The target is the ferric uptake regulation protein from Hyphomicrobiales, a member of a family of metal-sensing bacterial transcription regulators.

Its sequence is: MAAPHDHDHTHHDRADCSCAGRDLQLTPGRKQVLDILEAADGPLGAYELIDRMSALTGKRVAPVTIYRALDYLTENGLVHRLASRNTFLACNHHHRRHDPVVFLICDMCGSVREATSDAVKQDLSKIAAEAGFTLRSEVIELGGRCAKCT

We start from a 63-residue minibinder: GSERELFRIFYRILREKFGFIDEEDARRFFEDFKEEVPEVTRESVERYLRRLFGGDDDFDDAQ

The site on the target takes in R30, A46, Y47, P63, V64, Y67, R68, L70 and D71 on helices, R81, N86 and F88 on strands, and R60 in a loop. All structures and binding changes here are computed, and none has been confirmed by measurement.

The first mutant is F20N+L52I, in the binder's loop after helix 1 and in helix 3. The starting design cannot be placed reliably on the target, so the old residues have no assignable contacts. The predicted effect is that binding gets neither stronger nor weaker. The placement stays uncertain, and we keep the starting design.

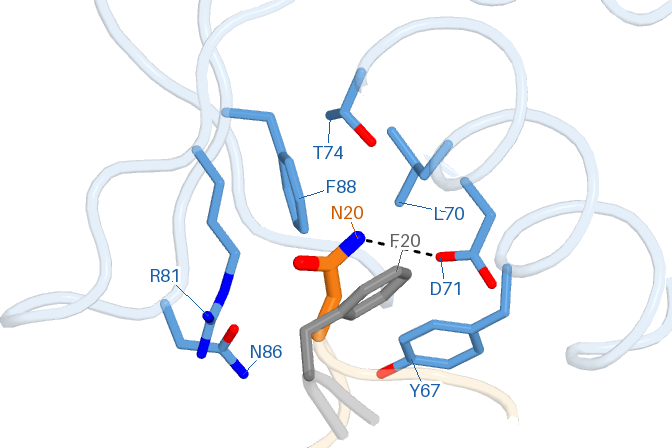
F20N is shown near target Y67, L70 and F88, with the old side chain gray, the new one orange and target residues blue. Dashes in these pictures mark polar contacts in a single prediction; the text counts only contacts that most of the models share.

F18E+D32A puts a charge into the same loop and removes one from helix 2, again with no trustworthy contacts to start from. Introducing the pair decreases predicted affinity. With no reliable binding mode, the structure cannot say why.

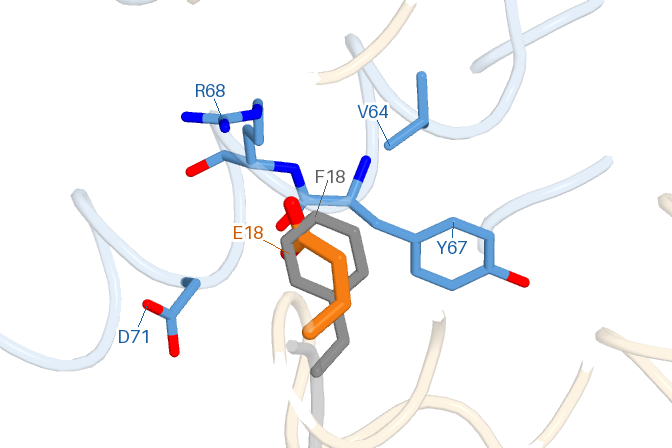
F18E is shown with target V64, Y67, R68 and D71.

F20R+G54W makes the loop more basic and adds bulk to helix 3 of the still unplaced binder. Against the starting design, computed affinity stays at baseline. No definite binding mode emerges.

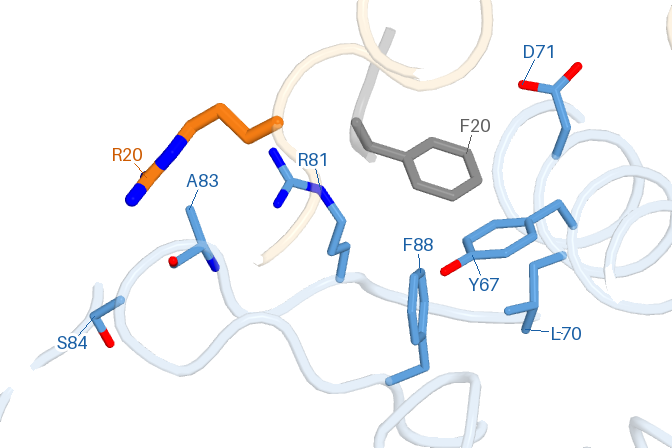
F20R is shown near target Y67, D71, R81 and F88.

F20W+R28K enlarges the loop aromatic and swaps one base for another in helix 2, where neither old residue has a defined partner. The binder is now predicted to bind more readily, and this becomes the best design so far.

It also settles into a definite position. Binder W20 lies against target A46, Y67, L70, R81 and F88, where helices meet strands, and hydrogen-bonds to D71, while binder K28 rests on target Y47. An indole offers both a broad nonpolar face and an NH donor, a combination that phenylalanine, asparagine and arginine lack. That plausibly explains the gain, although K28 may share the credit.

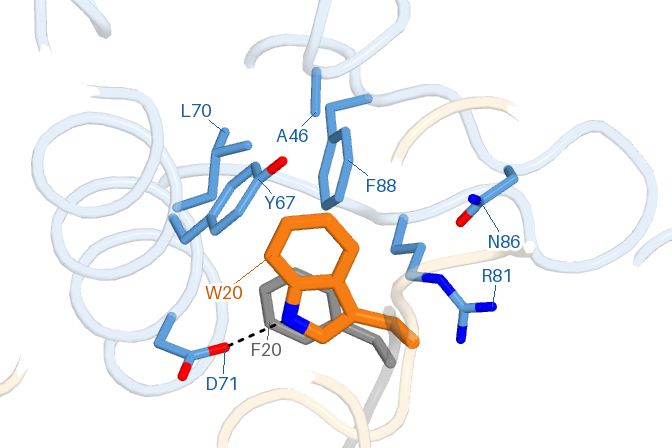
F20W is shown among target A46, Y67, L70, D71, R81 and F88.

On that background comes K17R+F29W. Binder K17, in helix 1, only grazes target D71. F29, in helix 2, lies against target P63 and Y67 and has a backbone hydrogen bond with Y47. The predicted effect is much stronger binding, so both mutations join the best design so far.

R17 remains marginal, but W29 keeps the old interactions and extends its packing to target Y47 and V64. Binder D25 also gains a hydrogen bond to target Y67. The larger ring probably covers this nonpolar patch more completely, though the two mutations are not tested apart.

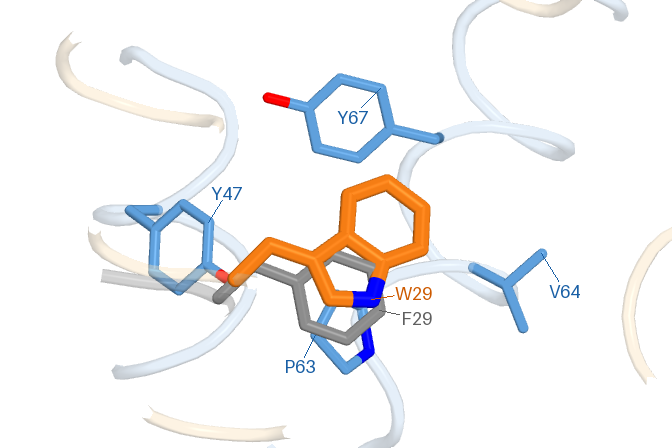
F29W is shown with target Y47, P63, V64 and Y67.

D22I+D32S removes two binder carboxylates. Loop residue D22 hydrogen-bonds to target N86, while D32, in helix 2, hydrogen-bonds to Y47, forms a salt bridge with R60 and touches P63. Introducing the pair leaves predicted affinity about the same, and it is not kept. I22 leans on N86, S32 has no persistent contact, and binder W20 loses a backbone hydrogen bond to N86. Perhaps these polar bonds are worth little in competition with water, or the isoleucine compensates.

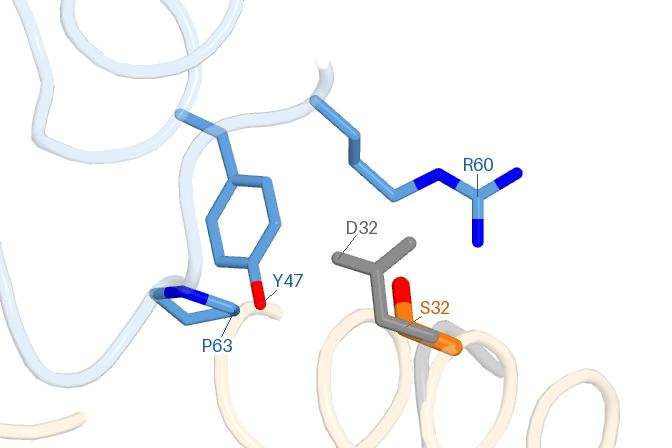
D32S is shown with target Y47, R60 and P63.

L52I+F53M changes neighbours in helix 3. Binder L52 sits against target V64 with a backbone hydrogen bond to R68, and F53 just brushes both. Relative to the best design so far, expected affinity holds at baseline, so neither mutation is adopted. I52 reproduces the leucine's interactions and M53 skims R68, suggesting that this edge tolerates some nonpolar exchanges.

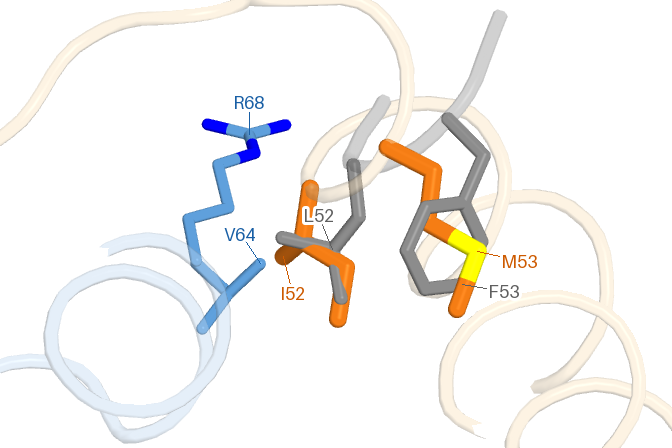
L52I+F53M is shown with target V64 and R68.

In F18K+L52F, the binder gives up that leucine beside target V64, along with a loop phenylalanine lying across V64, Y67, R68 and D71. It is now predicted to bind far less readily. K18 forms a salt bridge with D71 but abandons the ring's other partners, the binder shifts, and W20 leaves target A46. Since F52 still contacts V64 and R68, the likelier cause is that an ion pair cannot replace the aromatic packing at position 18.

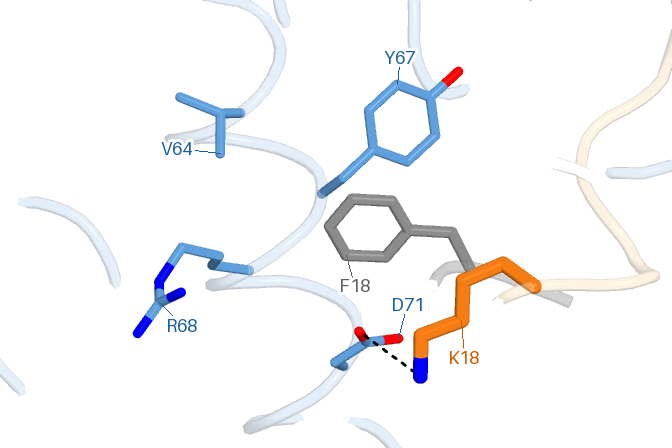
F18K is shown with target V64, Y67, R68 and D71.

F18Y+K28Q adds a hydroxyl to the same ring and neutralizes the binder lysine resting on target Y47. The predicted effect is weaker binding. Q28 still reaches Y47, but Y18 retains only Y67 and D71, and binder W20 loses A46. The hydroxyl may keep the ring from seating properly, though the lost charge could also matter.

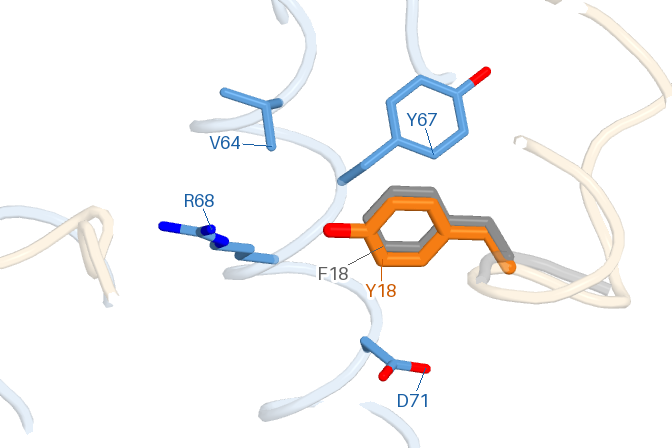
F18Y is shown with target V64, Y67, R68 and D71.

W29L+D60V replaces the binder tryptophan spanning target Y47, P63, V64 and Y67, and a tail aspartate that grazes R68. Introducing them greatly decreases modelled affinity. L29 reaches only P63, binder D25 loses its hydrogen bond to Y67, and V60 merely brushes target T27. Taken with the earlier phenylalanine, this suggests that position 29 needs a large ring to span the patch.

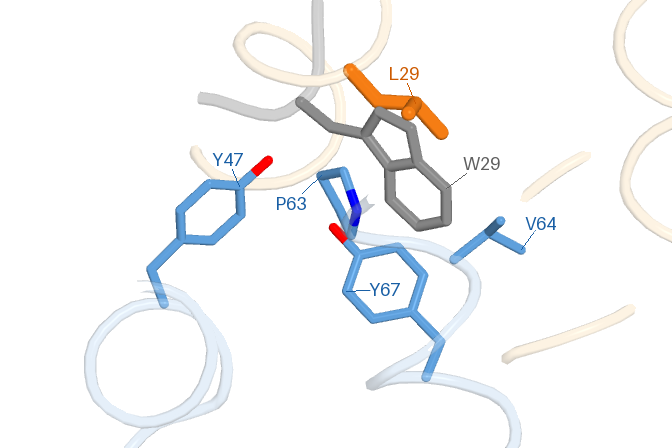
W29L is shown with target Y47, P63, V64 and Y67.

F18L+F53Y alters two binder phenylalanines, the first packed along the target helix from V64 to D71, the second hardly reaching V64 and R68. Against the best design so far, the pair lowers predicted affinity. L18 holds only Y67 and D71, and Y53 makes no lasting contact. The binder moves: R17 gains a salt bridge to target D71, W20 trades its interactions with A46 and N86 for new ones with D71 and R81, and D25 comes off Y47. Apparently the new contacts do not repay the lost ones.

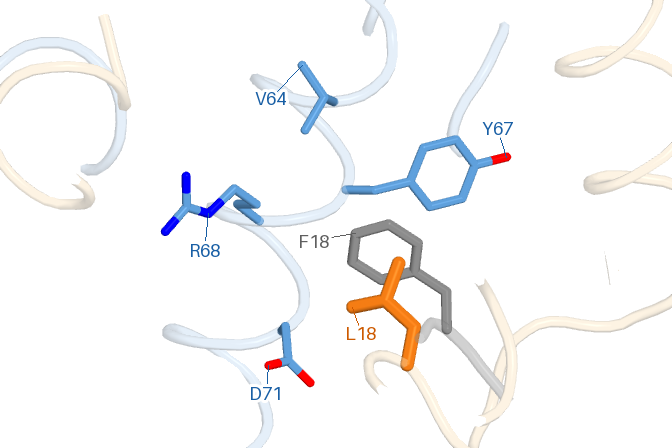
F18L is shown with target V64, Y67, R68 and D71.

D25S+F53D shortens the helix 2 aspartate that touches target Y47 and hydrogen-bonds to Y67, and puts a charge at the peripheral F53. The binder is now expected to bind much less readily. Both new residues make only glancing contact, the binder shifts, and W20 loses target A46. The missing hydrogen bond may be responsible, or an aspartate in place of a hydrophobic residue may unsettle helix 3.

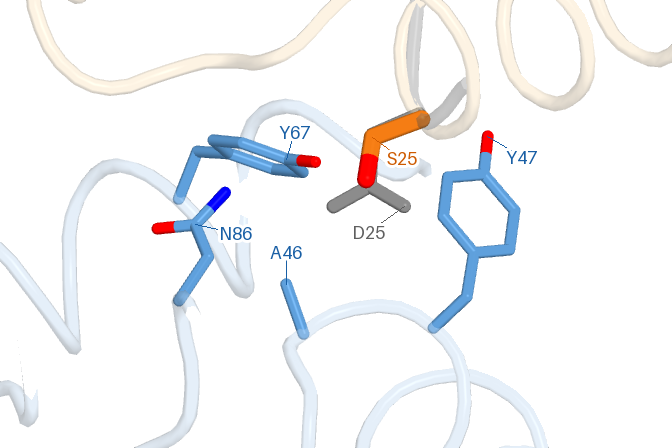
D25S is shown with target A46, Y47, Y67 and N86.

R17M+K28A removes two positive charges from the binder, one just reaching target D71 and one lying on Y47. The computed effect is that binding weakens. M17 skims R68 and D71, and A28 still touches Y47, so the contacts offer no clear explanation.

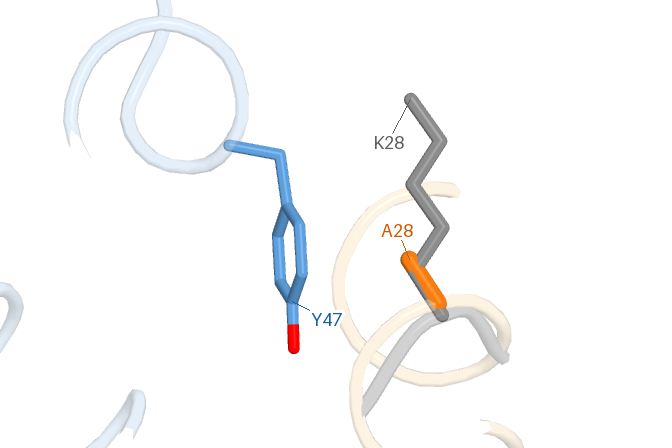
K28A is shown with target Y47.

F18L+D25S combines two earlier mutations, changing the binder ring that lies over target V64 and R68 and the aspartate bonded to Y67. Introducing both sharply decreases computed affinity, and the binder can no longer be placed with confidence. F53 is intact here, which suggests that F18 and D25, at least jointly, help hold the binder in position.

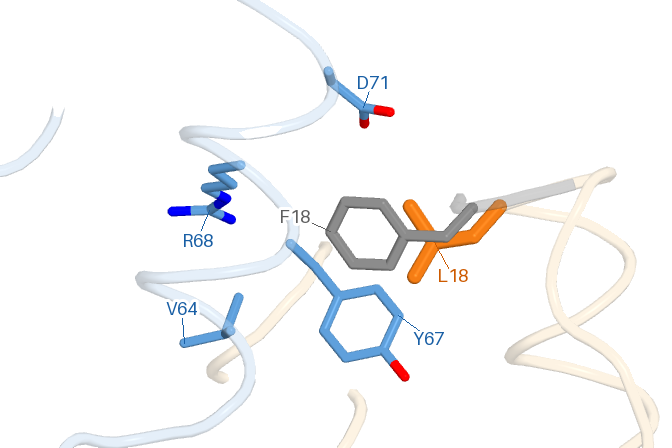
F18L is shown near target V64, Y67, R68 and D71.

W20L+D32Y replaces the binder indole lodged between the target's helices and strands, and the aspartate paired with R60. Compared with the best design so far, predicted affinity falls. L20 contacts target L70, D71, R81 and F88 and keeps the backbone bond to N86, but loses A46, Y67 and the hydrogen bond to D71. Y32 lies against R60, A62 and P63, while binder E35 takes over the salt bridge. As position 32 appeared to tolerate serine, the missing indole is the likelier cause.

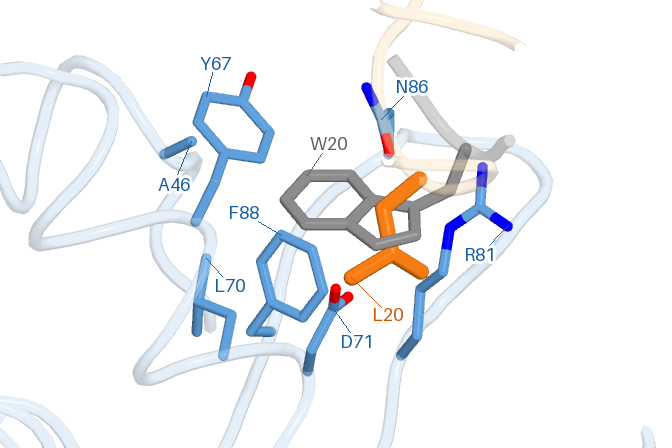
W20L is shown among target A46, Y67, L70, D71, R81 and F88.

D22S+K28F changes the binder aspartate bonded to target N86 and the lysine on Y47. The binder is now predicted to bind far less readily. Both new residues preserve those contacts, so the local picture does not explain the drop. Elsewhere, binder R17 pairs with target D71, and W20 exchanges its interactions with A46 and N86 for new ones with D71 and R81, which may reflect a less favorable seating of the loop.

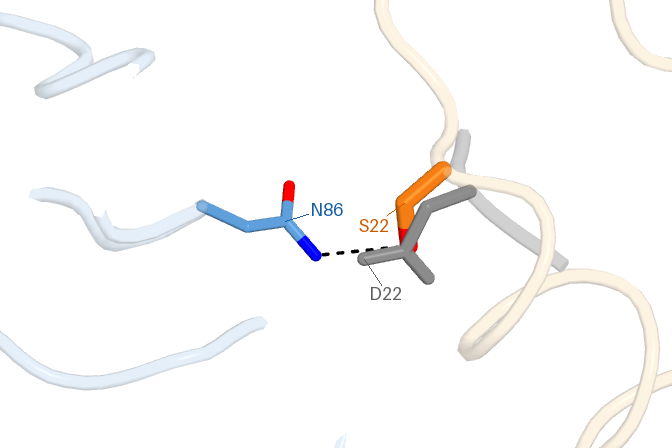
D22S is shown with target N86.

The best design overall is K17R+F20W+R28K+F29W, predicted to bind far better than the start and with a confidently modelled interface.

Its sequence is: GSERELFRIFYRILRERFGWIDEEDARKWFEDFKEEVPEVTRESVERYLRRLFGGDDDFDDAQ

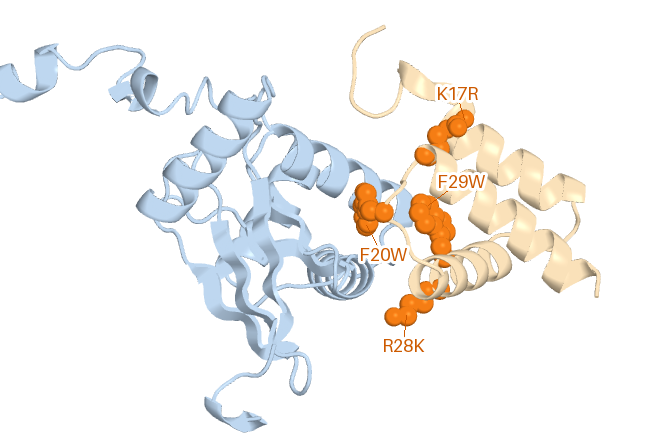
The whole complex is shown with the target pale blue, the binder pale orange and side chains that differ from the start as orange spheres.

The predictions favor three binder aromatics gathered around target Y67. Tryptophan at 20 covers the junction of helices and strands and hydrogen-bonds to D71, tryptophan at 29 spans Y47, P63 and V64, and phenylalanine at 18 reaches V64 and R68. Around them, the favored design has aspartate at 25 to bond with Y67 and lysine at 28 against Y47, although all this evidence comes from paired mutations. Position 32 looks more forgiving, as do 52 and 53 for isoleucine and methionine, while position 22 remains ambiguous.

The predictions argue against leucine at any of the three aromatic positions, a charge or hydroxyl at 18, serine at 25 and, less certainly, aspartate at 53 or an uncharged residue at 28. They also discourage trading broad aromatic packing for a salt bridge to target D71.